The target, the FeS assembly SUF system protein (possibly only one domain of it): MGDISEDQIMEQLEEVVDPEFDINIVDLGLIYEVTVEGNKVDILMTLTTRGCPFHGIFRDIINEELNKLDGVEEIDIELTFDPHWDPEMMSDEARREFGNIPGRSAF
The starting binder, a nanobody: QVQLVESGGRLVQTGGSLRLSCAASGDTSSLRIIGWFRQAPGKEREFVAAINLKRGRTYYADSVAGRFTISRDNAKNTVALQMNSLKPEDTAIYYCAANEPDYGGGPKFYWGQGTQVTVSS

Folding the sequences together gives this model.
Amino acid sequence: MGDISEDQIMEQLEEVVDPEFDINIVDLGLIYEVTVEGNKVDILMTLTTRGCPFHGIFRDIINEELNKLDGVEEIDIELTFDPHWDPEMMSDEARREFGNIPGRSAF
Amino acid sequence: QVQLVESGGRLVQTGGSLRLSCAASGDTSSLRIIGWFRQAPGKEREFVAAINLKRGRTYYADSVAGRFTISRDNAKNTVALQMNSLKPEDTAIYYCAANEPDYGGGPKFYWGQGTQVTVSS
């Protein structure tokens, strides 16, 4: 019987890479909140671009990564755009990489 | 503007292989991701595979992982989907899709018209 911690979830989420920018979703600042209740993980997150047809990949990739952890039985992912994602939410390293991408300031 | 044209869909036997191609034309310099979706009769369109155009990292749905391979040919502005060990469940219209990030004019998504793949038992 394993007790899953929020820190373990955040570490595992660092393995999930945004397929559009090739930067992990934690460093992009897409994860707003993680809550763990027993074997259930609730994730509140956003996207850099609303309406992208590829956004569904995140649900599949996150499920795959988190199910590698013993003790994870249920994963609930809620998308929100309140607040809207902003490049300032990225880590310093991610912001440096993102700064070389045309048009980022228009978000 | 970007146009996407799929080709290569046809009837194949279970266990067979098929290679689909997606040709991108127009101003493709801002595309970040291109990939494949499929829609079987009576079902919702589902993700199949994608490739990041900057670093070439690939992504696959669980249902096709290990059987399908996405690749790109920069010289021809094409993306291919190699489909091996085909099953009747792979029968669908396969669509190419591509995305430009929102650079301030709103997001831009492009879809092809689709190519039919039929896997007979």

Residues are numbered sequentially along each chain, not by an antibody scheme. The binder sits on a patch of the target built from two loops and a helix. One loop supplies Pro19, Glu20, Phe21 and Asp22; the other runs from Thr49 through Gly51, Cys52 and Pro53 to Phe54; Ile57 and Ile61 follow on the helix. The patch is therefore mostly oily, with two acids at one edge. In the binder, CDR1 places Ile33 against target Pro19 and Phe54. CDR2 adds an Arg55 salt bridge to target Asp22, Asn52 hydrogen bonds to the backbone of target Pro19 and Glu20, and Tyr59 against target Pro19 and Ile61. CDR3 adds Asn99, hydrogen-bonded to target Glu20, and Phe109, resting on target Gly51, Cys52 and Pro53. All of this is computed: a structure prediction model supplies the poses and its view of the interface decides each outcome, with no assay behind either. Each mutant is compared with the template, the best design so far.

The first mutant carries A98F and G104Y, both in CDR3. The predicted effect of the pair on binding is negative, and the template stays. In the template, Ala98 only grazes target Phe54 and Gly104 has no steady contact. For the mutant, the model settles on no reliable pose, so the new contacts can't be read. A plausible reason is size: two bulky rings replace two of the smallest side chains.

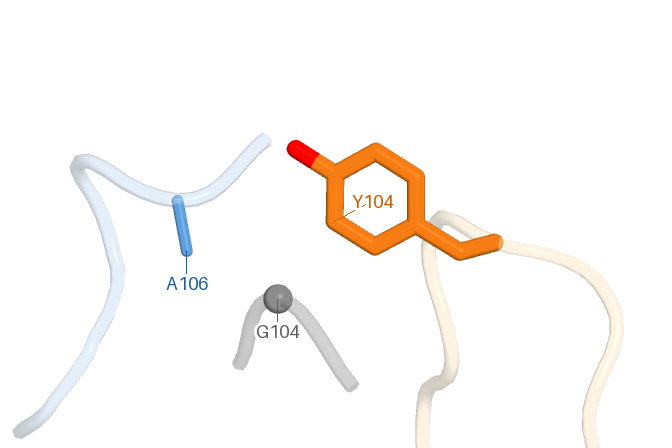
G104Y laid onto the earlier design's pose, near target Ala106, with the old side chain in gray, the new one in orange and the target in blue. Here and below, any dashes link polar atoms that lie close in one sampled model; the description keeps to bonds found in a majority of the models.

The next mutant combines G35L in CDR1 with N99L, Y103F and F109M in CDR3. With these mutations, the binder is predicted to bind the target far less tightly, so the template is unchanged. Asn99 had a hydrogen bond to target Glu20, which leucine cannot make, and Phe109 had its flat contact with Gly51, Cys52 and Pro53 of the target. Gly35 and Tyr103 had only slight contacts. Again no trustworthy pose emerges. The loss of polarity at 99 may contribute, but four changes arrive together and none can be singled out.

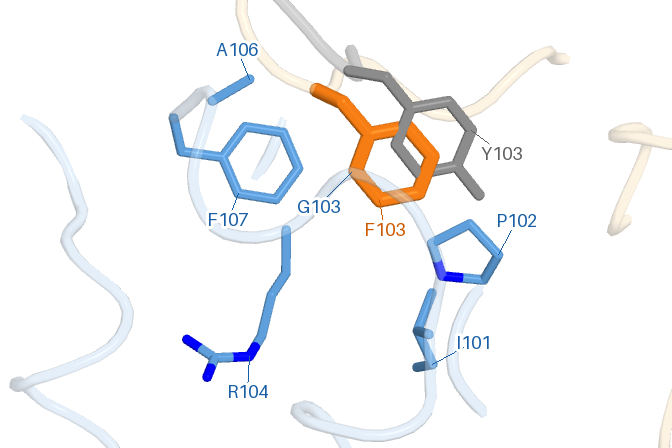
Y103F laid onto the earlier design's pose, near target Pro102, Gly103, Arg104 and Phe107.

Now K54R in CDR2 joins P101I, P107Q and F109Y in CDR3. This mutant is predicted to be a better binder than the template, and becomes the new template. Ile101 keeps proline's contacts with target Glu20 and Phe21 and adds Phe98. Pro107 touched only target Thr49; Gln107 also reaches Phe21 and Thr48, hydrogen bonding to Thr48's side chain and backbone. Tyr109 keeps the old contacts of Phe109 and adds Thr49. Arg54, like the lysine before it, makes only passing contact. The binder shifts on the surface, and Asn99 leaves target Phe54. The likely gain is polarity at 107, where proline has no side-chain hydrogen bond to offer, though the credit belongs to the group.

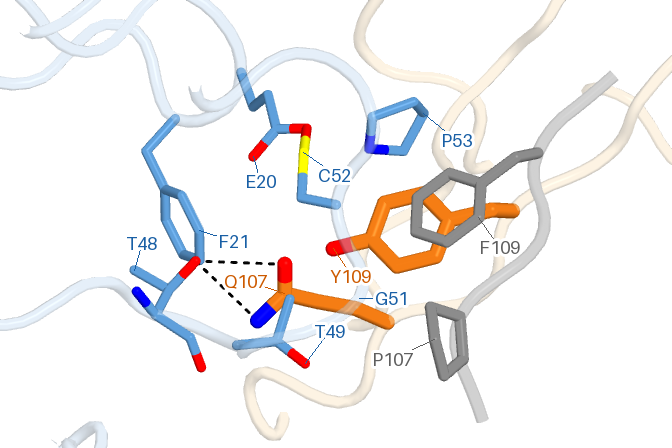
F109Y and P107Q, with target Phe21, Thr48, Thr49, Cys52 and Pro53.

N99K comes alone, in CDR3. The N99K mutant, set against the template, is predicted to be a weaker binder of the target, and is set aside. On paper the swap looks attractive: Asn99's hydrogen bond to target Glu20 becomes a salt bridge, and the longer chain also reaches target Cys52 and Phe54. But the neighbors pay. Ile101 leaves target Glu20, while Gln107 loses Phe21 and its hydrogen bond to the backbone of Thr48. Perhaps lysine is simply too long here, and disturbs more than its charge repays.

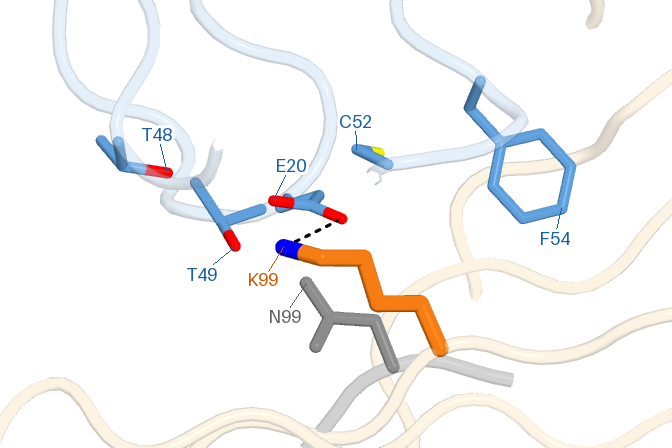
N99K, with target Glu20, Cys52 and Phe54.

Next is L31V, a single mutation in CDR1. Its predicted effect on binding is positive, and the mutant becomes the template. This is hard to guess from position 31 itself: Leu31 lay against target Phe107 and its backbone hydrogen bonded to target Ser105, whereas Val31 has no steady contact. The gains lie in CDR3, where Gln107 and Tyr109 both now hydrogen bond to target Glu20. The smaller side chain may let the loops settle differently, but the contacts don't prove it.

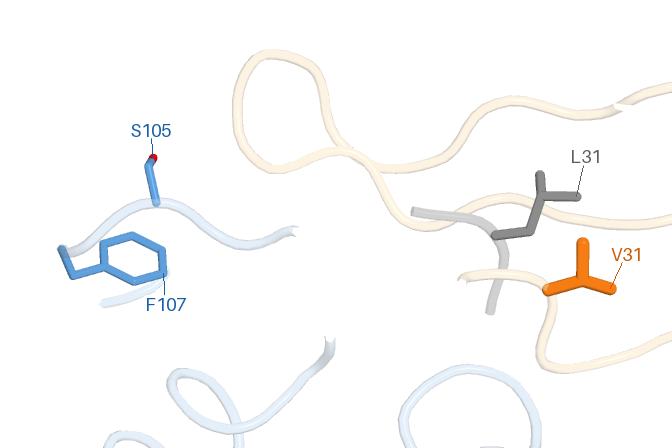
L31V, with target Ser105 and Phe107.

The following mutant has R57G in CDR2, with Y103D and Y109F in CDR3. With these three, the binder is predicted to bind the target less tightly; the template stays. Arg57 gives up a salt bridge with target Glu64, since glycine has no side chain to replace it. Asp103 trades Tyr103's contacts with target Gly103 and Arg104 for a light touch on Phe98. Phe109 still covers target Cys52 and Pro53 but loses the hydrogen bond to Glu20. Lost polar contacts at 57 and 109 fit the result, without showing which matters more.

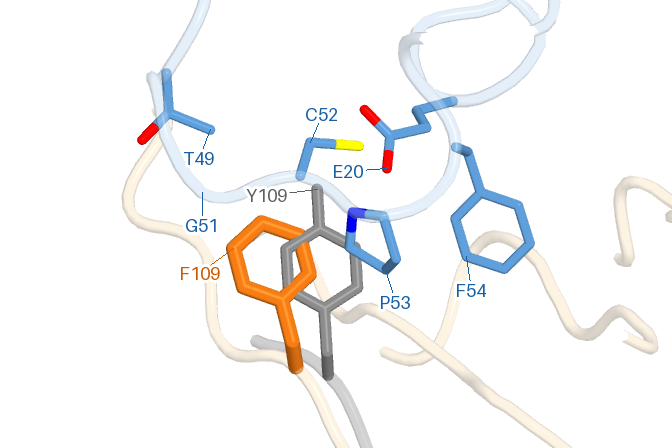
Y109F, with target Glu20, Cys52, Pro53 and Phe54.

N52K is a single change in CDR2. The mutant is predicted to be a worse binder than the template, which is kept. Asn52 hydrogen bonds both to the backbone of target Pro19 and to target Asp22. Lys52 gives these up for a salt bridge with Asp22 and contact with Pro19. Meanwhile binder Arg55 loses its own salt bridge with Asp22. The two positive side chains probably compete for one acid, so little charge pairing is gained.

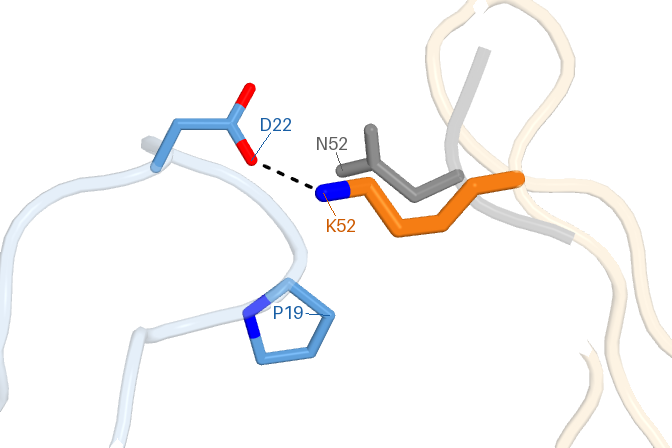
N52K, with target Pro19 and Asp22.

Four mutations come next: R54Q in CDR2, and I101M, Q107E and Y109H in CDR3. The mutant, set against the template, is predicted to be a far weaker binder of the target, so nothing changes. Arg54, which by now has a salt bridge with target Asp22, becomes a glutamine with no steady contact. Met101 still reaches target Phe21. Glu107 loses the hydrogen bonds to target Glu20 and Thr48, and His109 keeps only Pro53 from tyrosine's broad set of contacts. The whole pose moves. One likely problem is charge, as Glu107 brings a negative group toward an acidic edge, but the mutations are not separated.

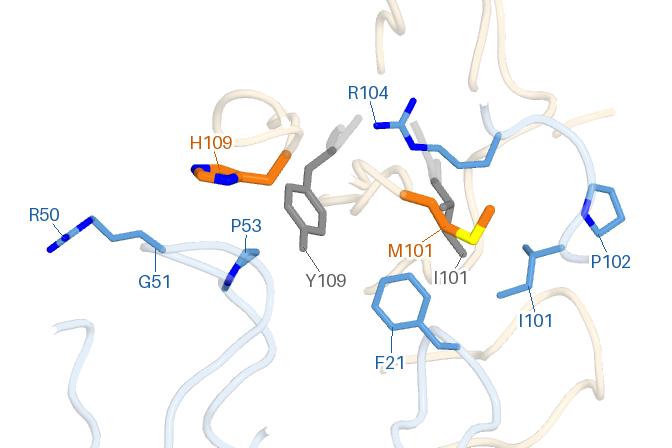
Y109H and I101M, with target Phe21, Pro53 and Arg104.

S30N in CDR1, R55D in CDR2 and K108S in CDR3 are tried together. Their predicted combined effect on binding is negative, and the template remains. Residues 30 and 108 have little or no contact before or after. Position 55 changes character entirely: Arg55 formed a salt bridge with target Asp22, and Asp55 now sits close to that same acid. Gln107 also loses its hydrogen bond to target Glu20. Repulsion between like charges at 55 is the most natural suspect, though not an isolated one.

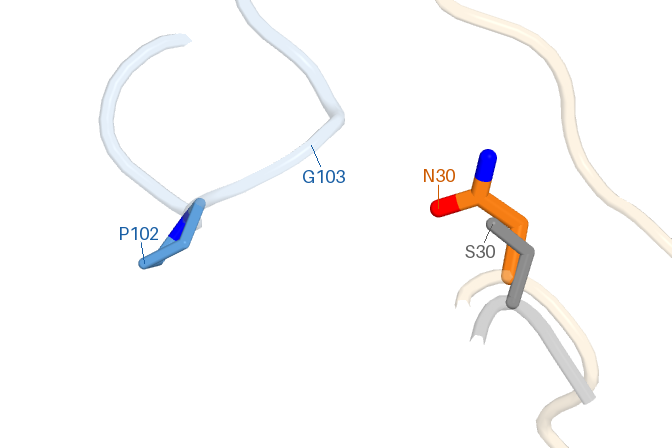
S30N, with target Pro102 and Gly103.

The next set is A50V, N52H and Y59L in CDR2, plus Y103N in CDR3. With all four, the binder is predicted to bind the target far less tightly, and the template holds. Val50 still meets target Phe54. His52 stays beside target Asp22 but loses both of asparagine's hydrogen bonds. Leu59 keeps target Pro19 and Ile61 but loses Ile57, and Asn103 has only a faint contact with Phe98. Elsewhere, Asn99 and Gln107 lose their hydrogen bonds to target Glu20. The shared loss of polar contacts fits the drop, but cannot be assigned to one mutation.

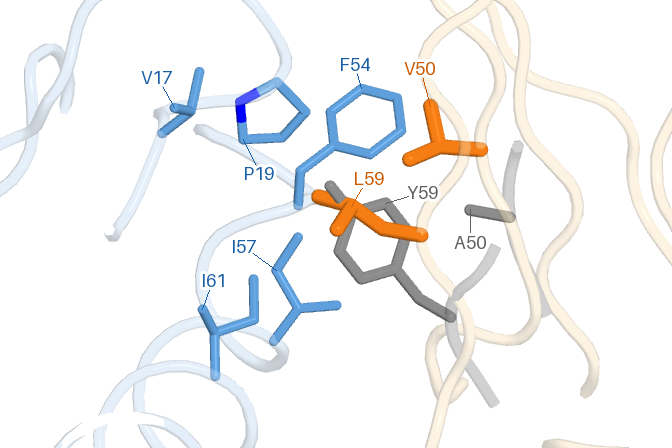
Y59L and A50V, with target Pro19, Phe54, Ile57 and Ile61.

Here S30M in CDR1 and A50F in CDR2 are joined by I101D and Q107S in CDR3. This mutant is predicted to be a far worse binder than the template, which stands. Ala50 was snug against target Phe54, Ile101 lay on Phe21, and Gln107 hydrogen bonded to Glu20 and Thr48. The model offers no dependable pose for the replacements. Asp101, a charge where an oily side chain met an aromatic one, is a reasonable suspect among four.

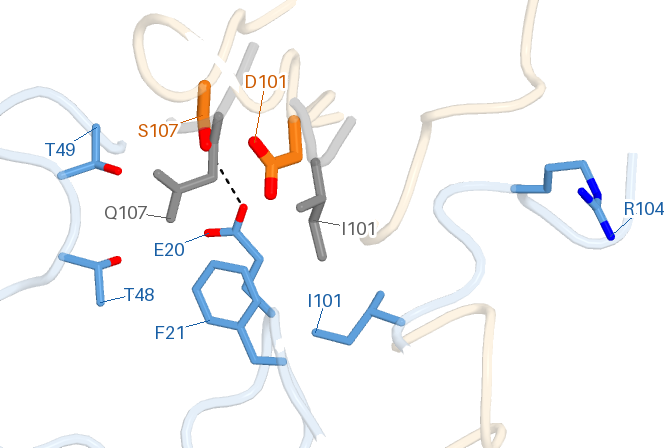
Q107S and I101D, with target Glu20, Phe21 and Thr48.

Y103F, met earlier in a group, is now tested alone in CDR3. The mutant, set against the template, is predicted to be an equivalent binder of the target, so the template is not replaced. Tyr103 touched target Gly103 and Arg104; Phe103 has no steady contact, yet almost nothing else moves. Removing only the hydroxyl costs nothing noticeable, which suggests that this group does little work here.

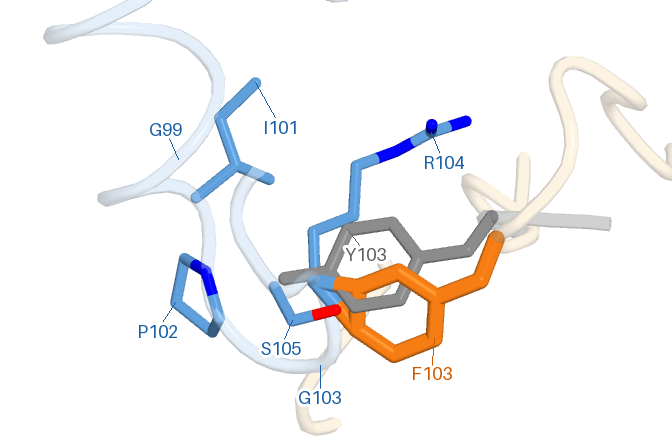
Y103F, with target Pro102, Gly103 and Arg104.

N99K returns, this time paired with Y109K, both in CDR3. The predicted effect on binding is strongly negative, and the template stays. Asn99 and Tyr109 each hydrogen bond to target Glu20, and Tyr109 also covers Cys52, Pro53 and Phe54. No reliable pose is found with the two lysines. Lysine lacks the aromatic ring that suits the oily surface under 109, which may explain part of the loss.

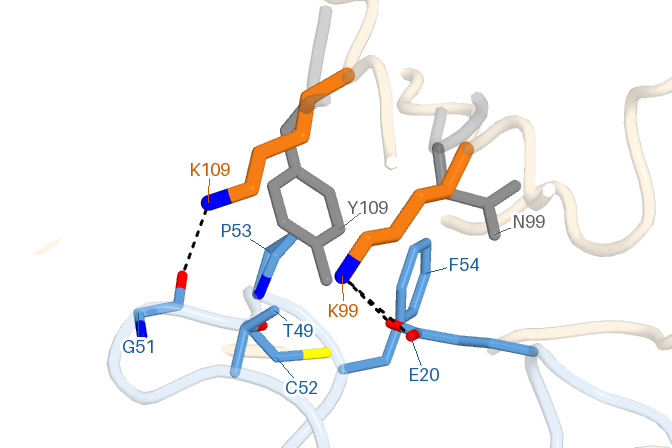
Y109K and N99K, with target Glu20, Cys52, Pro53 and Phe54.

I33L and I34V are neighboring changes in CDR1. With them, the binder is predicted to bind the target more tightly, and this mutant becomes the template. Leu33 keeps isoleucine's contacts with target Pro19 and Phe54 and adds Glu20. Val34 just brushes Phe54, where Ile34 had no steady contact. Gln107 does lose its contact with target Thr49. Both swaps stay oily, so a slightly better fit against the same surface is a fair guess, with the credit shared.

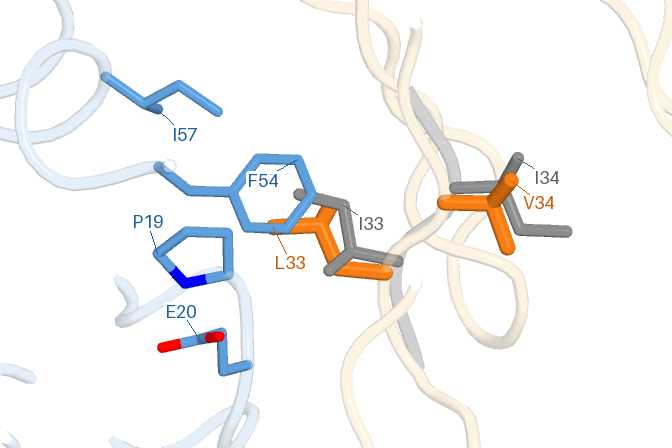
I33L and I34V, with target Pro19, Glu20 and Phe54.

Three adjoining CDR3 mutations follow: Y103P, G105L and G106K. The mutant is predicted to be a better binder than the template, and replaces it. Tyr103 had only target Gly103, and Pro103 has no steady contact; Lys106 touches nothing steadily, as Gly106 did before it. Leu105 is different: where glycine skimmed target Trp85 and Phe98, leucine rests on Pro87 and Phe98. Binder Arg32 and Ile101 also come to lie on Phe98. The added oily surface at 105 probably helps, though any effect of 103 and 106 on the loop is not separated out.

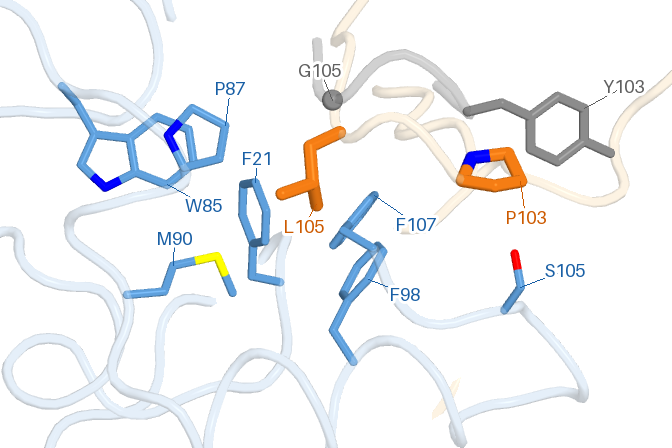
G105L and Y103P, with target Trp85, Pro87 and Phe98.

Y59V in CDR2 is combined with Y109F in CDR3. The mutant, set against the template, is predicted to be a weaker binder of the target, and the template remains. Tyr59 spans target Pro19, Ile57 and Ile61; Val59 only skims the first two. Phe109 still covers target Cys52 and Pro53 but again lacks the hydrogen bond to Glu20. Arg57 picks up a salt bridge with target Asp22, while Arg32 loses one. Valine is probably too small to replace tyrosine's reach, but the two mutations share the result.

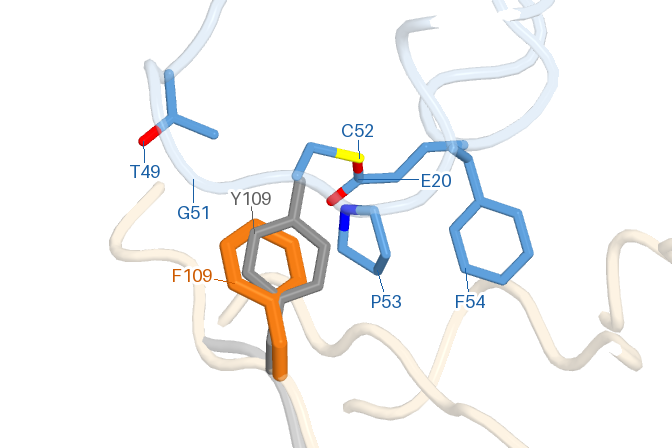
Y109F, with target Glu20, Thr49, Cys52, Pro53 and Phe54.

The template left standing is the best design overall, and is predicted to bind far better than the starting one: QVQLVESGGRLVQTGGSLRLSCAASGDTSSVRLVGWFRQAPGKEREFVAAINLRRGRTYYADSVAGRFTISRDNAKNTVALQMNSLKPEDTAIYYCAANEIDPGLKQKYYWGQGTQVTVSS

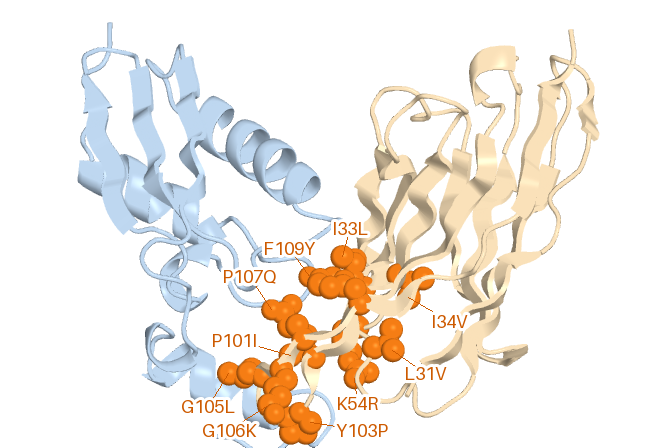
The whole final complex, with the target in pale blue, the binder in pale orange, and side chains that differ from the start as orange spheres.

What does this target want from a binder? The predictions favor oily side chains over its oily center: leucine at 33 against Pro19 and Phe54, isoleucine at 101 near Phe21 and Phe98, and leucine at 105 on Pro87 and Phe98. They favor tyrosine at 109, which combines a ring over Cys52, Pro53 and Phe54 with a hydrogen bond to Glu20; phenylalanine, methionine, histidine and lysine there all appear in weaker mutants, though always with other changes. Tyrosine at 59 also looks worth keeping, with the same caution.

At the acidic edge, arginine at 55 suits Asp22, and arginine at 57 suits Glu64. More positive charge is not automatically better, however: asparagine is favored over lysine at both 52 and 99, each tested alone. Glutamine at 107 serves Thr48 well, while glutamate and serine there appear only in much weaker groups. The predictions advise against acids at 55, 101 and 107, and against larger side chains at 50, again with the doubt that grouped mutations leave. Position 103 is more forgiving, since losing its hydroxyl changes little. Finally, L31V is a reminder that a residue's own contacts don't always foretell the result.